Designing an antibody against a YscE family protein

The target is a type III secretion system needle protein of the YscE family, from Tibeticola, possibly a single domain of it: MHPTIDLPAQATQPGPTSVTTASDIPKLIAALEGCLHPRAQRLRACLEREPQGAELERVRIEVLGLLTLSFGRREALRRLE

The starting binder is an antibody Fv: VH: EVQLVESGGGLVQPGGSLRLSCAASGFTFSDYTTHWVRQAPGKGLEWVGWIRPSSGSTDYADSVKGRFTISADTSKNTAYLQMNSLRAEDTAVYYCARGDEGLDYWGQGTLVTVSS VL: DIQMTQSPSSLSASVGDRVTITCRASQDIYGLLAWYQQKPGKAPKLLIYSADRLESGVPSRFSGSGSGTDFTLTISSLQPEDFATYYCQQVWEEPYTFGQGTKVEIK

The site is mostly helical, running from the target's Arg58 to Leu77 through a turn at Gly72, and also includes Leu36 to Arg39 and the loop residue Pro16. Numbering is sequential along each chain. Binder residues are called heavy or light; all others are the target's. Every structure and outcome here is computed, and none is measured. Each trial modifies the working design, the best so far.

Q: Is the heavy D31Y + heavy E101D + light G31L variant predicted to out-bind the starting design?

A: No, it falls short. Heavy Asp31 originally rests on Pro38, light Gly31 grazes Ile61, and heavy Glu101 lies against Arg39, Glu62 and Leu66, forming a salt bridge with Arg39. The variant has no reliable pose. A shorter side chain at heavy 101 or added bulk at the other positions could be responsible.

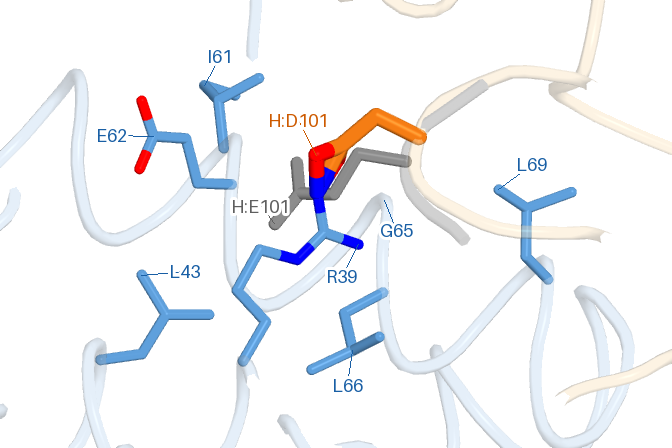
Heavy E101D near the target's Arg39, Glu62 and Leu66, with the old side chain gray, the new one orange and target residues blue. Here and below, any dashes link polar atoms that lie close in one sampled model; only those that persist from model to model count as bonds in the text.

Q: Does light L32Y compromise predicted recognition of the target?

A: Yes, severely. Light Leu32, in CDR-L1, sits against Leu64 and Gly65, and with tyrosine the complex cannot be placed with confidence. Glycine leaves a helix surface exposed for close packing, and a large, rigid ring probably fits there less well than leucine.

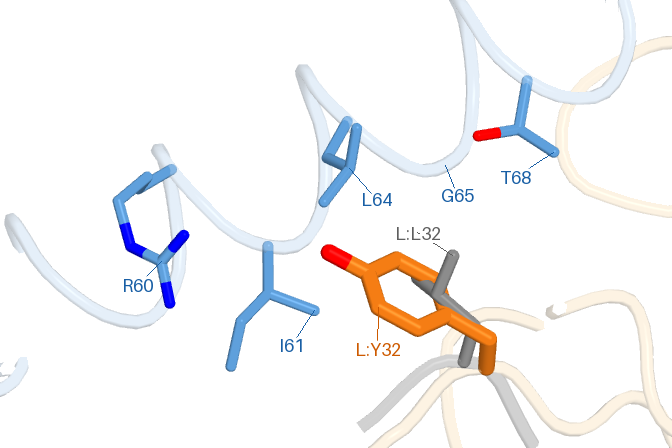
Light L32Y near Ile61, Leu64 and Gly65.

Q: Is modelled binding impaired by heavy D100L + light Y49A?

A: Yes, it is impaired. Heavy Asp100, in CDR-H3, hydrogen-bonds to His37 and pairs with Arg39, while the framework residue light Tyr49 only brushes Arg39 and Glu62. No dependable pose emerges. Leucine can make neither of aspartate's polar interactions, a plausible but unisolated cause.

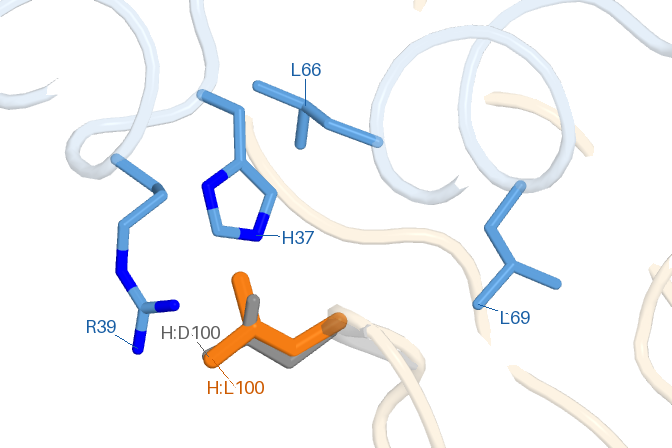
Heavy D100L near His37 and Arg39.

Q: What is the expected effect of heavy Y32I + heavy T33Y on affinity?

A: Affinity decreases. In CDR-H1, heavy Tyr32 covers His37 and Pro38, and heavy Thr33 touches Ser70 and hydrogen-bonds to the Leu69 backbone. The variant's pose is uncertain, but removing one ring and putting another in place of a small hydrogen-bonding residue may spoil both fits.

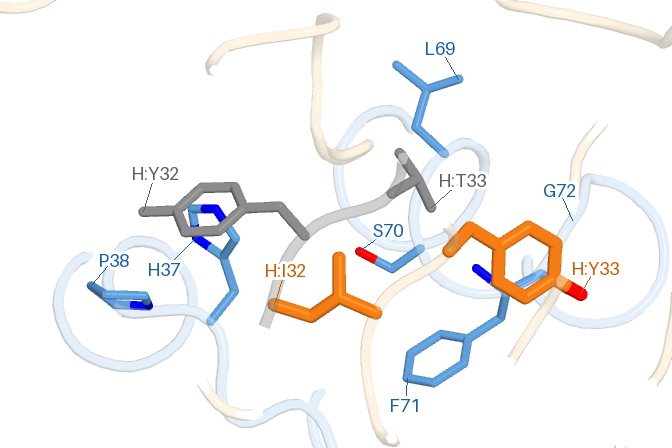
Heavy Y32I + heavy T33Y near His37, Pro38, Leu69 and Ser70.

Q: Following heavy R52N, how does predicted binding compare with the working design?

A: It is better. Heavy Arg52, in CDR-H2, lies on Phe71 and hydrogen-bonds to the backbones of Ser70 and Phe71. Asparagine keeps just the Ser70 bond, while light Glu94 gains one to the Arg73 backbone. A compact, neutral amide may let the binder settle better around this turn. The substitution is carried forward.

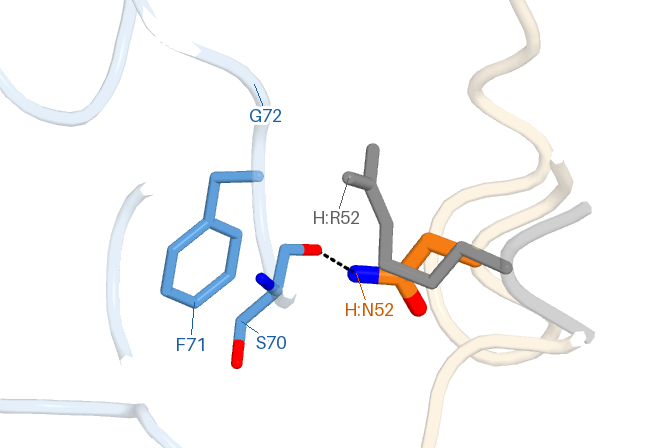
Heavy R52N near Ser70, Phe71 and Gly72.

Q: Is the light R53K variant predicted to be worse at binding than the working design?

A: Yes, it is worse. Light Arg53, in CDR-L2, forms a salt bridge with Glu62 while sitting near the like-charged Arg58. Lysine touches Glu62 without bridging to it and remains near Arg58. The light Asp52 bridge to Arg58 and the light Glu94 bond to Arg73 also disappear. Lysine seems to keep the repulsion without the compensation.

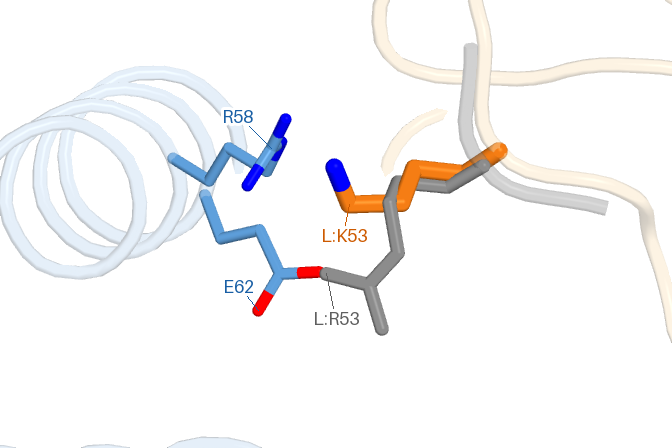
Light R53K near Arg58 and Glu62.

Q: Can heavy D31E + light L32F + light Y96E out-bind the working design in the prediction?

A: No, it falls far short. Heavy Glu31 adds Pro38 to aspartate's contact with Leu36, but light Phe32 keeps only Gly65, losing Ile61 and Leu64. Light Glu96 gives up tyrosine's bond to the Thr68 backbone and its contact with Leu69, and the pose shifts. Blame cannot be divided, though a ring at light 32 again accompanies a large loss.

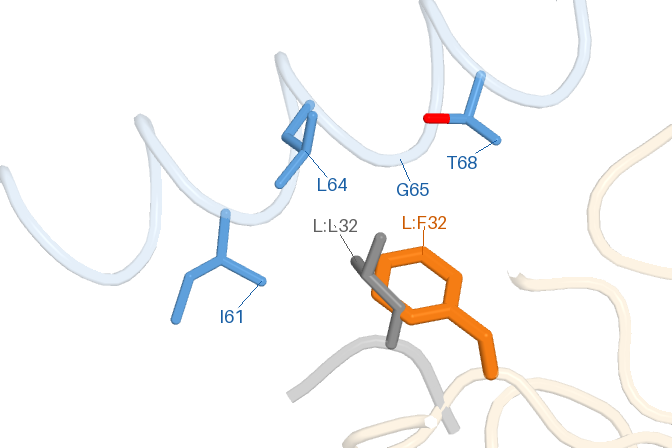
Light L32F near Ile61, Leu64 and Gly65.

Q: Does light E94R compromise recognition in the model?

A: Yes, badly. Light Glu94, in CDR-L3, hydrogen-bonds to the Arg73 backbone, and the arginine variant has no trustworthy pose. Placing a long, positive side chain beside Arg73 probably introduces repulsion.

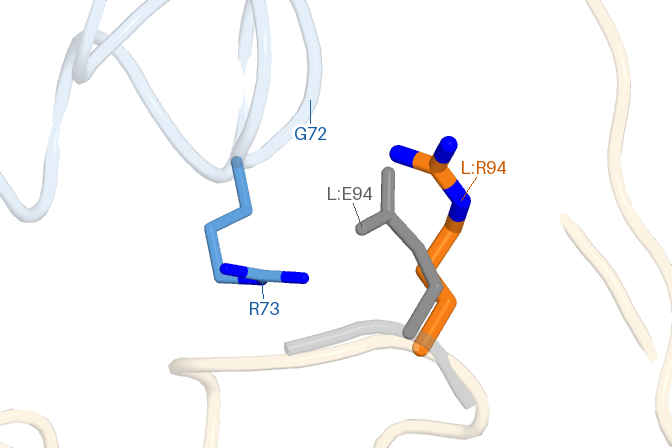
Light E94R near Gly72 and Arg73.

Q: Is predicted binding impaired by heavy G99T + light S50Y + light R53G?

A: Not at all; it is enhanced. Heavy Gly99 merely skims His37, whereas threonine bonds to it through its own backbone, rests on Leu69 and bonds to that residue's backbone. Light Tyr50 turns serine's faint contacts into packing on Ile61, Glu62 and Gly65, with a backbone bond to Arg58. Light Gly53 gives up the Glu62 bridge but removes the positive charge near Arg58.

Heavy Asp31 and heavy His35 also gain bonds to the backbones of His37 and Leu69 respectively, and heavy Thr33 switches its bond from Leu69 to Ser70. The substitutions share the credit, and all are carried forward.

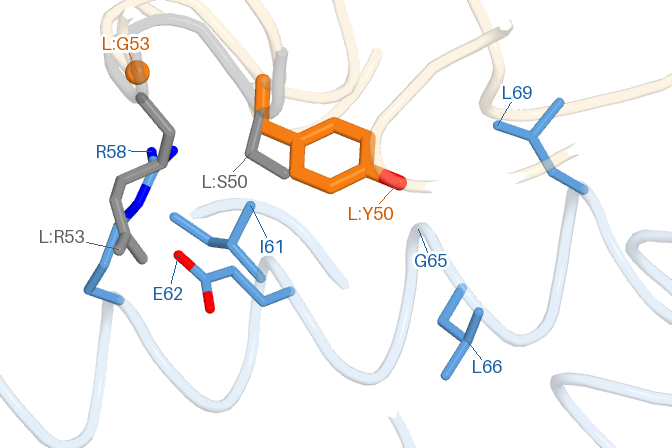
Light S50Y + light R53G near Arg58, Ile61, Glu62 and Gly65.

Q: How do heavy Y32M + light Y49K + light Y96S affect computed affinity?

A: Affinity decreases sharply. Heavy Met32 hardly reaches His37 and leaves Pro38, while light Lys49 and light Ser96 make no stable contact. The new backbone bonds involving heavy Asp31, His35 and Thr99 at His37 and Leu69 are partly undone. Losing so much aromatic surface at once may loosen the interface, despite some gains elsewhere.

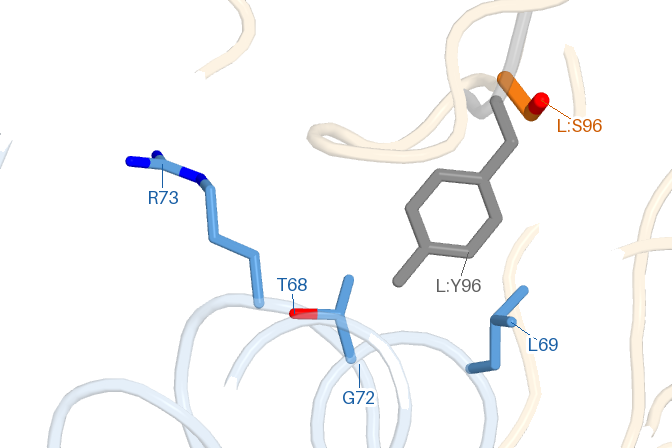
Light Y96S near Thr68 and Leu69.

Q: Following heavy E101L + light Y50S, how does modelled binding compare with the working design?

A: It is better. Heavy Glu101 bridges to Arg39 but sits near the negative Glu62. Leucine gives up the bridge, removes that repulsion and packs against Arg39, Glu62 and Leu66. Light 50 returns to serine and loses most of its contact, while light Leu32 picks up Ile61. Nonpolar packing at heavy 101 is the likely benefit, though it is not tested alone. Both substitutions are kept.

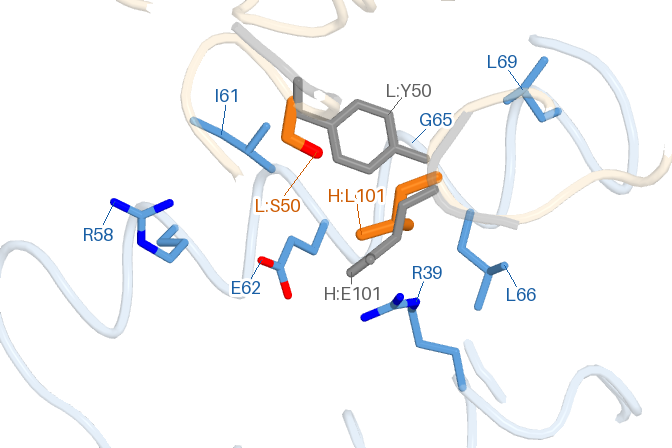
Heavy E101L + light Y50S near Arg39, Ile61, Glu62 and Leu66.

Q: Is the light G53Y + light Y96L variant expected to bind worse than the working design?

A: Yes, far worse. Light Tyr53 reaches Arg58, where glycine has no lasting contact. Light Leu96 loses the Thr68 bond and scarcely meets Leu69, and heavy His35 lets go of Leu69 too. A disturbed fit around Leu69 is one explanation, but the added ring at light 53 may also contribute.

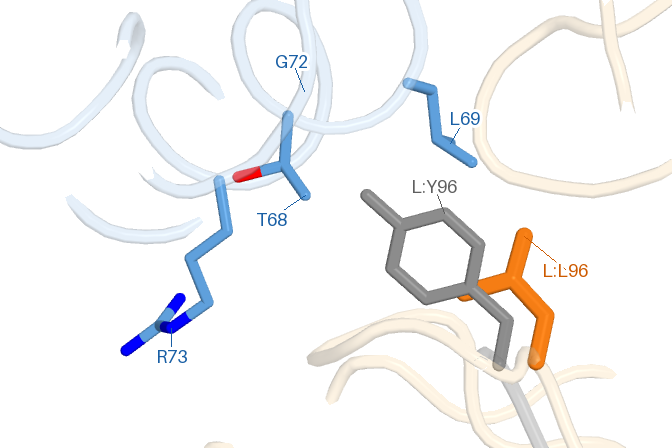
Light Y96L near Thr68 and Leu69.

Q: Can light E94Q out-bind the working design in the model?

A: No, it ties, and glutamate stays. Light Gln94 loses the Arg73 backbone bond and only grazes Gly72 and Arg73. Neither that bond nor the negative charge appears essential, which suggests that arginine's earlier problem is its positive charge or size.

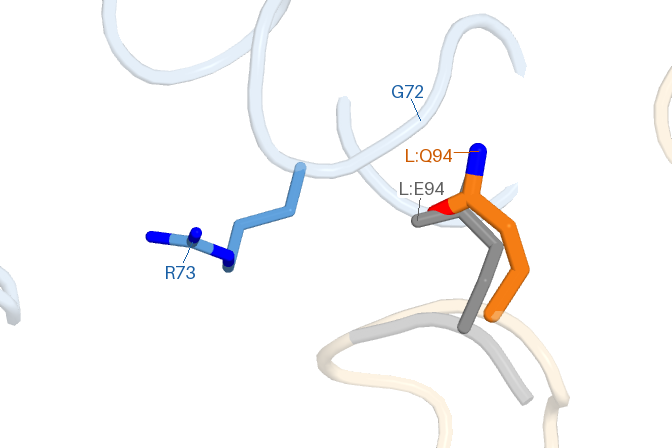
Light E94Q near Gly72 and Arg73.

Q: Does heavy S54D compromise predicted recognition?

A: No, recognition is essentially unaffected. Heavy Ser54, in CDR-H2, brushes Leu36, and aspartate lies more fully against it. Leucine offers a carboxylate no polar partner, which may be why the extra contact brings no gain. Serine stays.

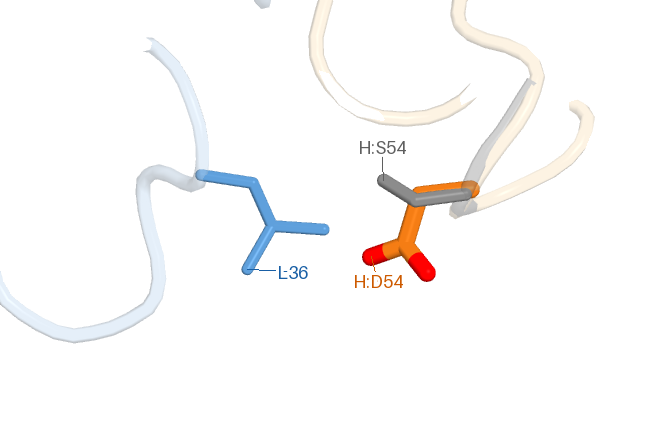
Heavy S54D near Leu36.

Q: Is computed binding impaired by heavy D31E + heavy G102M + light Y30V?

A: Yes, it is impaired. Heavy Glu31 adds Pro38 but loses the backbone-to-backbone bond with His37. Heavy Met102, like glycine, hardly touches Leu69, and light Val30 trades tyrosine's contact with Pro16 for Ile61. Heavy Leu101 also leaves Leu66, and light Val91 loses its backbone bond to Thr68. These losses apparently outweigh new contacts by light Trp92 and light Tyr96.

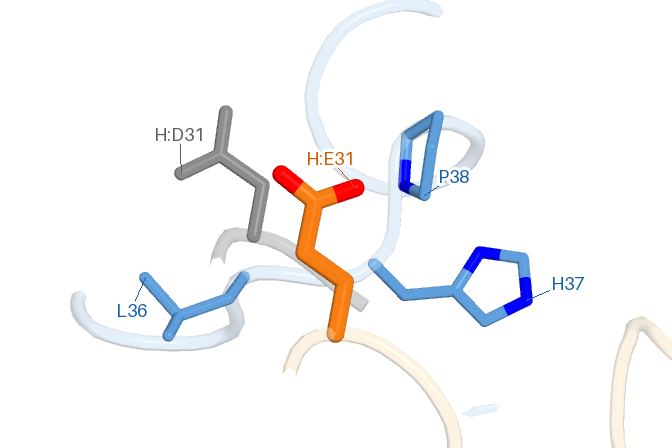
Heavy D31E near Leu36, His37 and Pro38.

Q: What is the predicted effect of heavy S30A + heavy H35I on affinity?

A: There is no discernible effect, and neither is kept. Heavy 30 skims Leu36 as either residue. Heavy Ile35 loses histidine's bond and most of its contact with Leu69, while heavy Leu101 gains Gly65. The histidine's interactions therefore seem dispensable here.

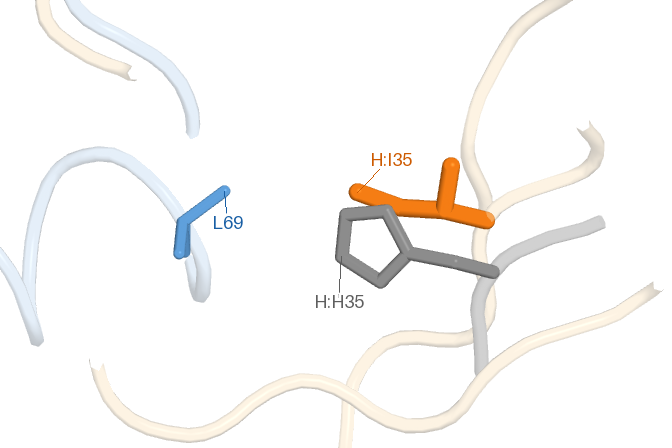
Heavy H35I near Leu69.

Q: Following heavy T33I + light Y30T, how does expected binding compare with the working design?

A: It is much worse. Heavy Ile33 still touches Ser70 but has no hydroxyl to bond with its backbone. Light Thr30 abandons Pro16 and just brushes Ile61. Heavy His35 loses Leu69, and light Val91 its bond to Thr68. Either substitution could be responsible, as both positions also figure in earlier setbacks.

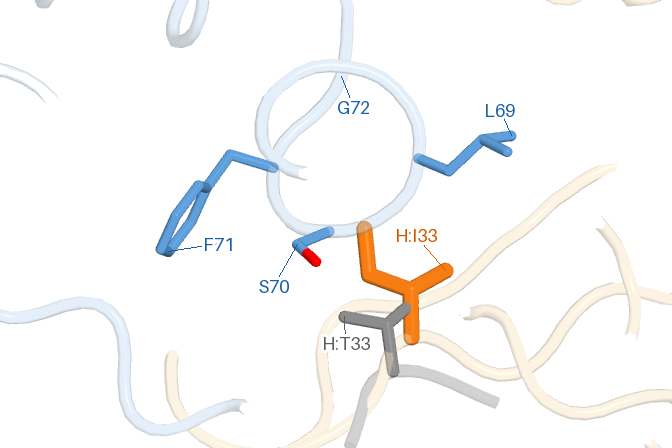
Heavy T33I near Leu69, Ser70 and Phe71.

Q: Is the heavy T99A + light D52S + light Y96P variant predicted to be worse at binding than the working design?

A: No, it is equivalent, and the working design stands. Heavy Ala99 preserves the backbone bond to His37 and the contact with Leu69, so threonine's hydroxyl seems unnecessary. Light Ser52 loses the Arg58 bridge, and light Pro96 loses Thr68 and Leu69. The contacts do not explain why these losses are tolerated, but the tie cautions against blaming earlier setbacks simply on the missing light Tyr96.

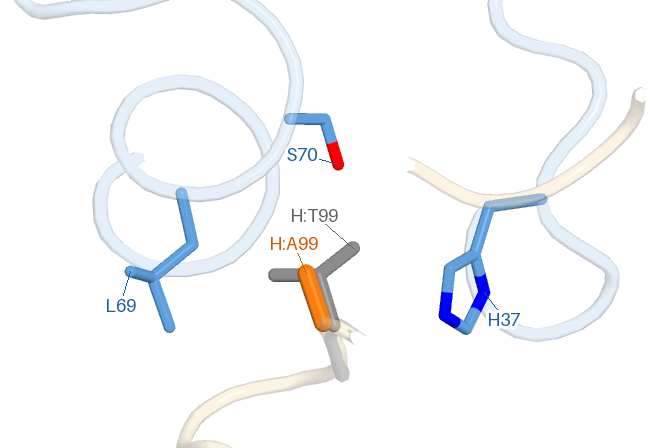
Heavy T99A near His37 and Leu69.

The best design overall carries heavy R52N + heavy G99T + heavy E101L + light R53G, with light 50 back at serine. It has a confidently modelled interface and is predicted to bind far better than the start.

Its sequence is: VH: EVQLVESGGGLVQPGGSLRLSCAASGFTFSDYTTHWVRQAPGKGLEWVGWINPSSGSTDYADSVKGRFTISADTSKNTAYLQMNSLRAEDTAVYYCARTDLGLDYWGQGTLVTVSS VL: DIQMTQSPSSLSASVGDRVTITCRASQDIYGLLAWYQQKPGKAPKLLIYSADGLESGVPSRFSGSGSGTDFTLTISSLQPEDFATYYCQQVWEEPYTFGQGTKVEIK

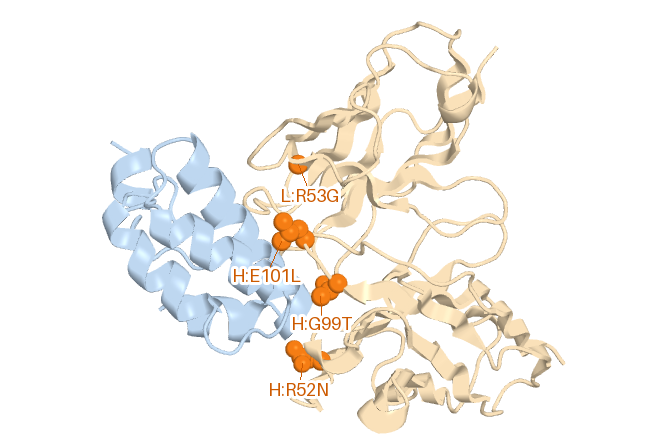
The whole final complex, with the target pale blue, the binder pale orange and side chains that differ from the start as orange spheres.

What, then, does this target want? The predictions favor compact residues along its exposed backbone from Leu69 to Phe71: asparagine at heavy 52, threonine at heavy 33, and threonine or alanine at heavy 99. They favor leucine at light 32 against Leu64 and Gly65, and leucine at heavy 101 against Arg39, Glu62 and Leu66. Heavy Asp100 supplies the polar partner for His37 and Arg39, while heavy Tyr32 and light Tyr30 cover Pro38 and Pro16. Apart from heavy 52 and light 32, these preferences rest on combined substitutions.

Heavy Trp50 on Phe71 and Gly72, light Trp92 on Pro16, Leu64, Arg73 and Leu77, and the light Glu93 bridge to Arg73 also carry the modelled interface, though none is varied. Light Tyr96 is the cautious choice beside Thr68 and Leu69, with proline tolerated in one combination.

The predictions argue against aromatic rings at light 32, arginine at light 94 beside Arg73, and lysine at light 53 beside Arg58. They do not reward every added contact or salt bridge: the favored design gives up bridges to Arg39 and Glu62, and sheds the like-charge pairings that come with them.